# Reading a nanobody interface on AlgF, side chain by side chain

The starting design is a 117-residue nanobody that sets its three binding loops, the CDRs, against the alginate biosynthesis protein AlgF from Rhodobacterales. All structures and changes in binding here come from computation, not from experiment.

Target sequence: MISLEFRILCIAVAFWAASSALAQDNSLYTEAASDDASFVRFVGFQGGTLASFAGKTFDLSLVDAGAYIPVSSSTLEDVPAGRFQTVLRKVDGSVVTVVEAARNRQTKVFLFLINTTQQPLELRLADNSATVIEAVPSGESGQRGVNPVSVSLGVFAQGADNPLGAFDVQLQRGQNLSFVATEQGIELIENSFGPVAK

Starting nanobody: QVQLQESGGGLVEAGGSLRLSCLGSGLTSGLLTRGWFRQAPGKEREFVASILLILDTTNYADSVKGRFTISRDNAKNTVYLQMSSLKPEDTAVYYCAGIDKRGNYVWGQGTQVTVSS

Numbering runs sequentially along each chain, without an antibody scheme. In CDR2, the nanobody's I54 rests on target V146, V149 and V151, while L52 meets target L125 and L55 meets target V132 and R144. The backbones of L53 and I54, along with D56, hydrogen-bond to target N147. L32 in CDR1 and K101 in CDR3 both lie against target V151, and K101 also hydrogen-bonds to target S150.

Every replacement is in the nanobody, and each candidate is built on and compared with the current lead, initially this design.

## CDR2 and CDR3 along the target's N147 to S152 stretch

What happens with L53K+R102T?

Result: The modelled interface deteriorates. K53 in CDR2 keeps the backbone hydrogen bond to target N147 and adds contact with target V149, which the binder's L32 also reaches as the pose shifts. Position 102 in CDR3 has no steady partner before or after. The added contacts don't explain the setback, and neither replacement can be blamed alone.

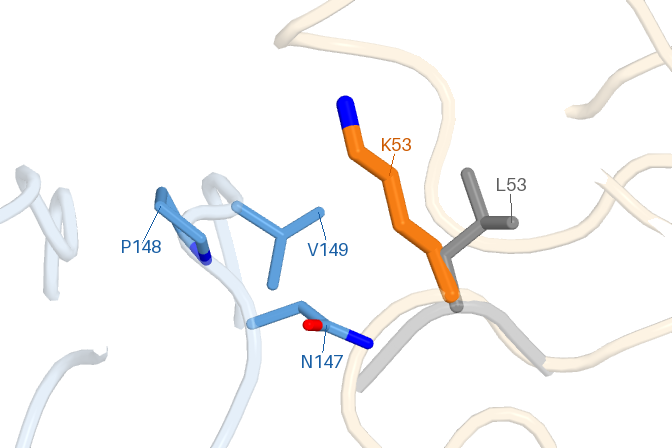
L53K near target N147, P148 and V149, with the old binder laid onto the new pose; in close-ups, old side chains are gray, new ones orange and target residues blue. Here and below, any dashes link polar atoms that lie close in one sampled model; a bond that most other predictions lack is treated as absent in the text.

What does R102N do by itself?

Result: Predicted affinity is essentially unchanged, and the starting design remains the lead. Neither arginine nor asparagine holds a steady target contact here, although the neighbouring K101 loses its hydrogen bond to target S150. That bond appears to contribute little.

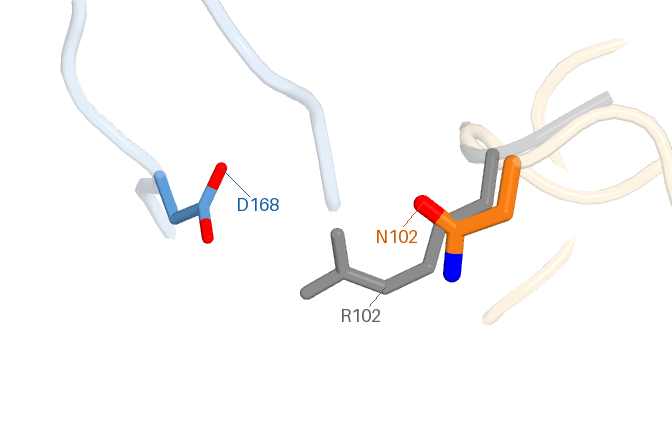
R102N with target D168.

How does L52Y fare in CDR2?

Result: This candidate comes out far behind in the prediction. Leucine sits against target L125, a natural pairing of aliphatic side chains, whereas the tyrosine version cannot be placed reliably on the target. A rigid ring with a polar tip may not fit the space that leucine occupies.

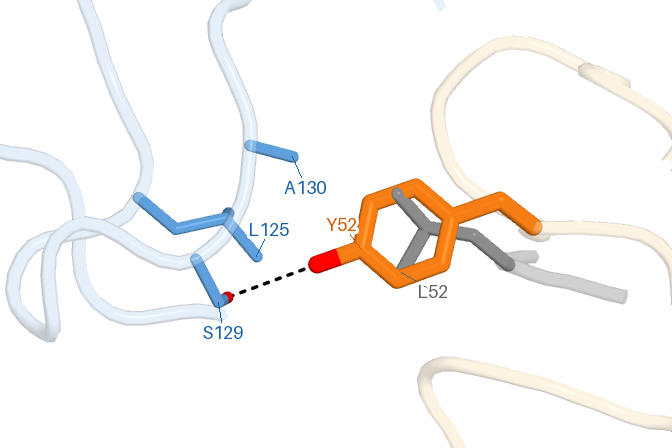
L52Y with target L125, S129 and A130.

What about D56M, further along the same loop?

Result: The nanobody is predicted to bind more weakly. Aspartate hydrogen-bonds to target N147, and methionine is a poor substitute as an acceptor. The new binding geometry is uncertain, but losing that polar link is a plausible cause.

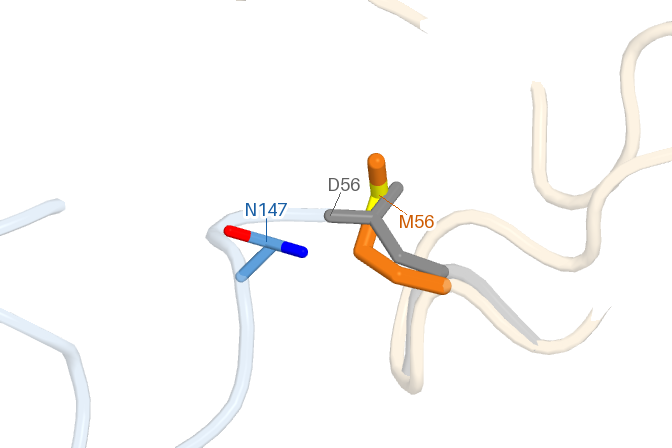
D56M with target N147.

How does the interface respond to K101F in CDR3?

Result: Predicted affinity is higher, and this candidate becomes the current lead. Lysine offers a hydrogen bond to target S150 and contact with V151. Phenylalanine gives up the bond but spreads over target S150, V151, S152 and D168. Its broad, flat ring probably covers this strand surface better than a flexible charged chain does.

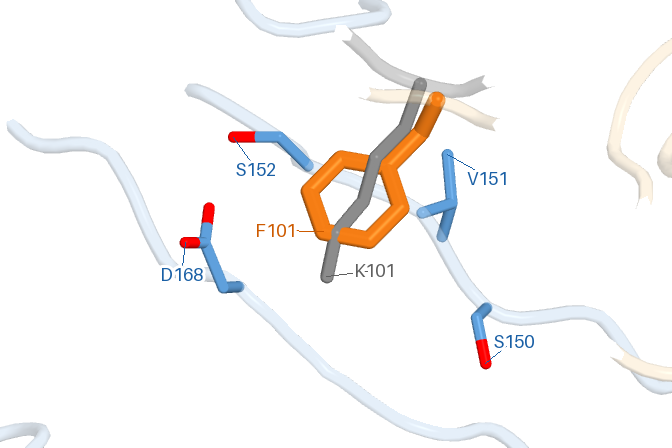
K101F with target S150, V151, S152 and D168.

With F101 in place, what does L53V do?

Result: The modelled interface improves, so V53 joins F101 in the lead. The backbone hydrogen bond to target N147 survives, and valine adds contact with target V149. Its compact, branched shape may fit snugly there and favor an extended backbone. Touching V149 is no guarantee, however, since K53 does so too in a candidate that falls behind.

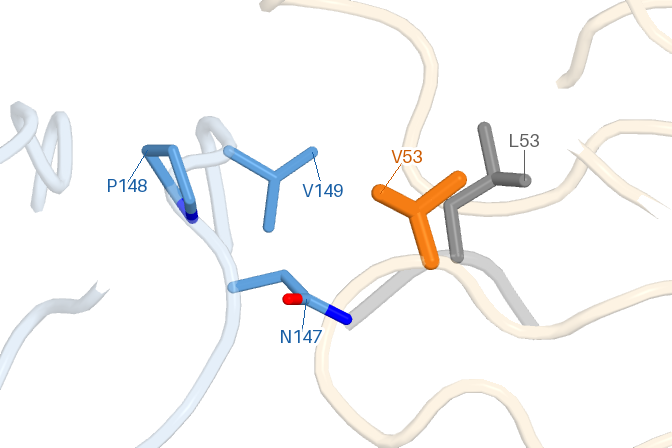
L53V with target N147, P148 and V149.

## CDR1 and CDR2 at the target's valines

What follows from L32T in CDR1?

Result: The replacement is predicted to destabilize the complex. In the current lead, L32 lies against target V149 and V151. Threonine exchanges that packing for a hydrogen bond to the backbone of target S150. The new bond apparently fails to pay for the hydrophobic surface left uncovered.

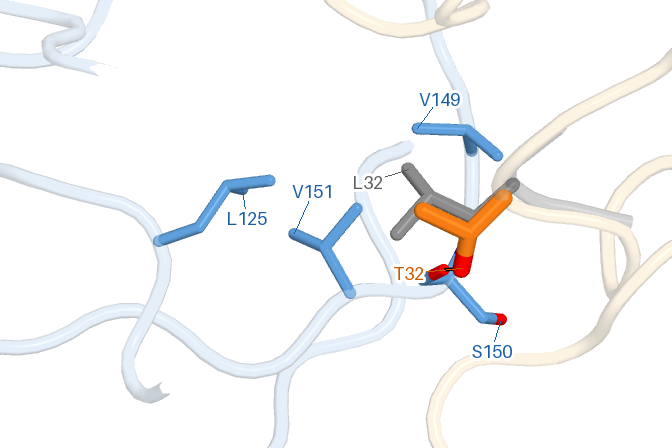
L32T with target L125, V149, S150 and V151.

How does L32F+L55A compare?

Result: Predicted affinity is much lower. The lead uses L32 against target V149 and V151, and L55 against target V132; the candidate has no dependable docked arrangement. Phenylalanine could crowd the valines, and alanine could leave a gap, but the two effects cannot be separated.

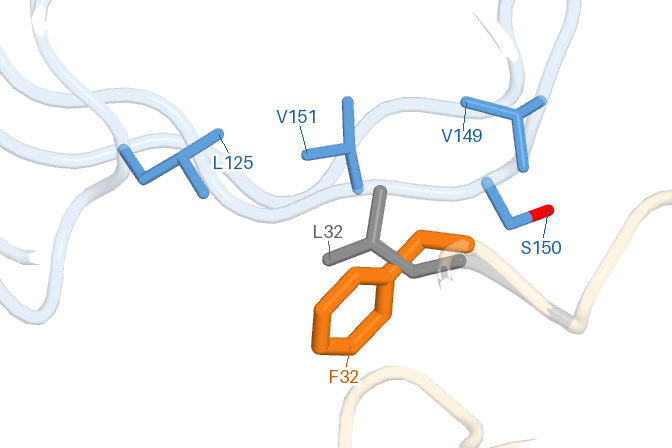
L32F laid onto the earlier design's pose, with target L125, V149, S150 and V151.

What is the effect of I54R in CDR2?

Result: The modelled interface deteriorates sharply. Isoleucine nestles among target V146, V149 and V151 while its backbone pairs with that of N147. With arginine, the prediction settles on no clear binding mode. A long, charged side chain is likely a poor match for this nonpolar cluster.

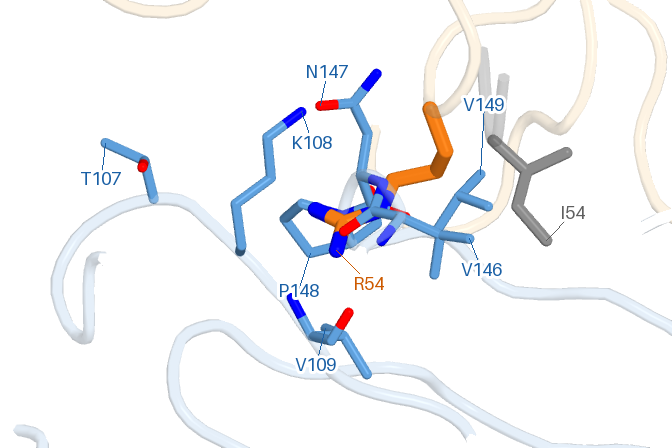
I54R laid onto the earlier design's pose, with target T107, K108, V109 and V146 through V149.

And I54S, with a small side chain at the same position?

Result: This nanobody is predicted to bind far more weakly, again without a trustworthy pose. Serine avoids both charge and bulk, but it has little carbon surface to offer the valines that isoleucine covers. Taken with arginine, this suggests that the site needs hydrophobic filling.

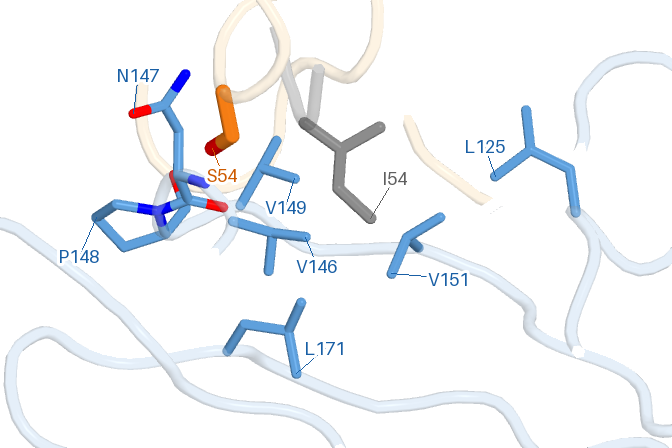
I54S laid onto the earlier design's pose, with target L125, V146 through V149, V151 and L171.

Where does S29Y+I54Q land?

Result: It comes out well behind in the prediction. In the lead, S29 in CDR1 makes a backbone-to-backbone hydrogen bond with target S150, and I54 fills the valine cluster. The candidate's placement is too uncertain to follow either contact. A polar glutamine at 54 fits the pattern of arginine and serine, though tyrosine may also contribute.

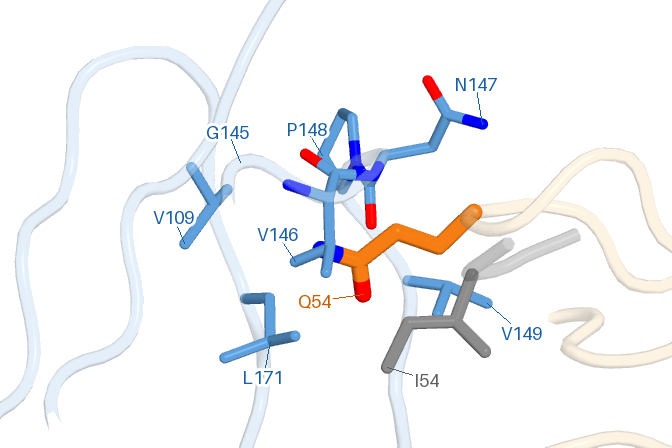
I54Q laid onto the earlier design's pose, with target V109, G145 through V149 and L171.

Back in CDR1, what does L32R do?

Result: The replacement is predicted to destabilize the complex severely. Arginine forms a salt bridge with target D127 in place of leucine's packing on V149 and V151. The binder's I54 gains contact with target L125 and another backbone bond to N147, and L55 reaches target R144. However, S29 loses its bond to target S150, L52 leaves target L125, and V53 leaves target V149. The salt bridge seems to come at the expense of the surrounding fit.

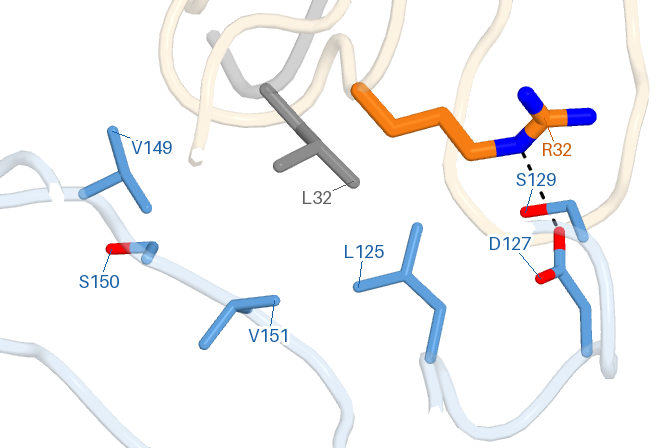
L32R with target L125, D127, S129, V149, S150 and V151.

## Around the rim of the interface

What happens with L31G+R102L, in CDR1 and CDR3?

Result: The candidate falls far behind in the prediction. Position 31 only grazes target V149 as either residue, and leucine at 102 loses arginine's faint contact with target D168. The pose shifts, and the binder's S29 no longer pairs with target S150. Glycine might loosen CDR1, but its effect is not isolated from that of R102L.

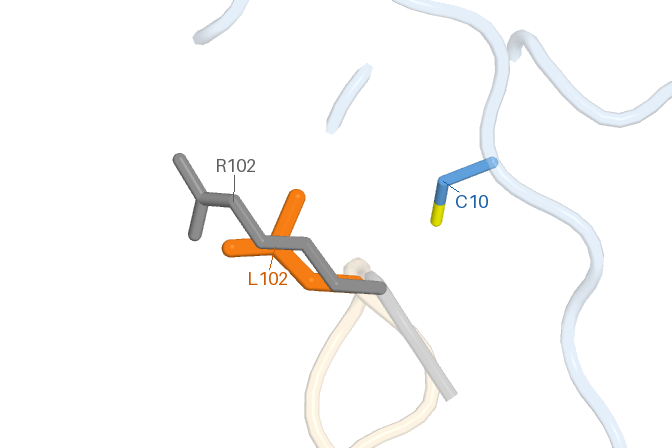
R102L with target C10, the old binder laid onto the new pose.

How does G30V+I99K fare in those same loops?

Result: The nanobody is predicted to bind more tightly, and both replacements enter the current lead. Position 30 just brushes target S150 before and after, while position 99 has no steady target partner in either form. Direct contacts don't explain the gain. A change in loop shape or flexibility is possible, and neither replacement can take sole credit.

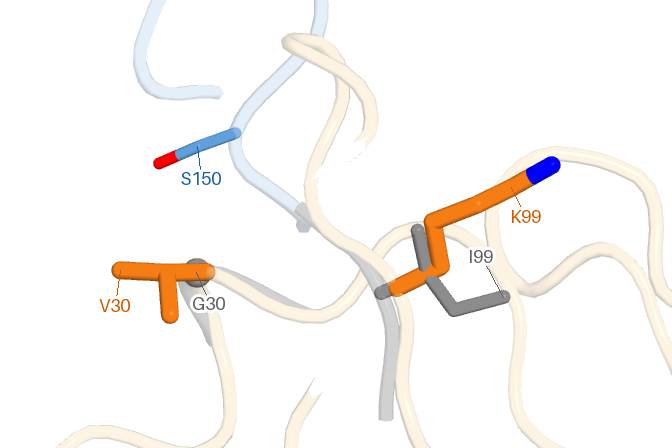
G30V+I99K with target S150.

## The loops beside the target's S150, L125 and V132

What does S29D+L52D do to the complex?

Result: Predicted affinity is far lower. The lead has S29 paired through its backbone with target S150, and L52 against target L125; the candidate yields no convincing pose. Putting a carboxylate beside L125 is probably costly, although the aspartate at 29 could share responsibility.

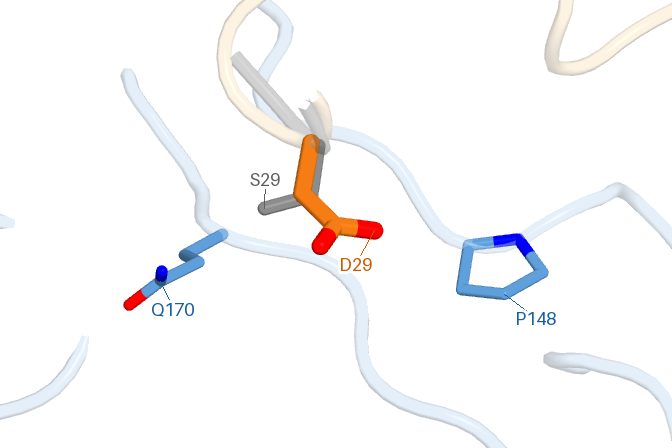
S29D laid onto the earlier design's pose, with target P148 and Q170.

How does L55F play out in CDR2?

Result: The modelled interface deteriorates. In the current lead, L55 only skims target A130, T131, V132, R144, V146 and N147. Phenylalanine makes firmer contact with V132, R144 and V146, but the binder's L52 loses its hold on target L125. The larger ring may gain its own contacts by displacing a more useful one.

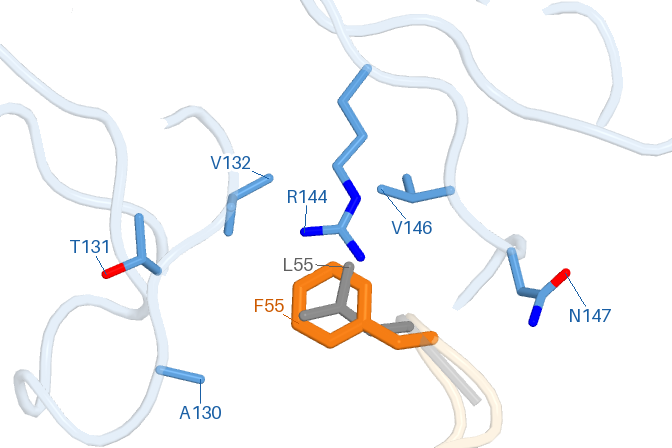
L55F with target A130, T131, V132, R144, V146 and N147.

## What AlgF wants from a binder

The best design overall carries G30V+L53V+I99K+K101F. It comes out far ahead of the start in the prediction, and its interface is modelled with confidence.

Final nanobody: QVQLQESGGGLVEAGGSLRLSCLGSGLTSVLLTRGWFRQAPGKEREFVASILVILDTTNYADSVKGRFTISRDNAKNTVYLQMSSLKPEDTAVYYCAGKDFRGNYVWGQGTQVTVSS

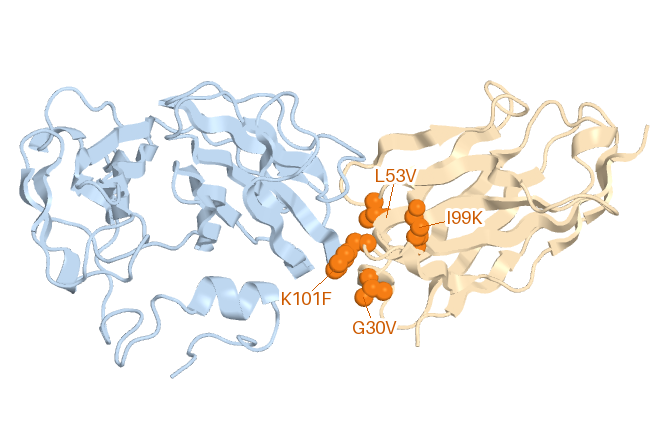
The whole final complex, with the target pale blue, the binder pale orange and side chains that differ from the start as orange spheres.

The predictions favor aliphatic side chains over the target's hydrophobic patch: the binder's I54 on V146, V149 and V151, L32 on V149 and V151, L52 on L125, and a compact V53 beside V149. At binder position 101, they favor an aromatic ring across target S150, V151, S152 and D168.

Polar links frame that core. The backbones of V53 and I54 bond to target N147, as does D56, where a hydrogen-bond acceptor appears worth keeping. The backbone of S29 pairs with target S150. In the final model, R102 forms a salt bridge with target D168, though its value there is untested and asparagine is tolerated in the starting design. V30 and K99 are favored as a pair, for reasons the contacts leave open.

The predictions argue against polar or charged side chains at binder positions 32 and 54, and against tyrosine at 52 or phenylalanine at 55. On this surface, a new hydrogen bond, salt bridge or ring contact is unlikely to help if it costs the existing hydrophobic fit on the target's valines and L125.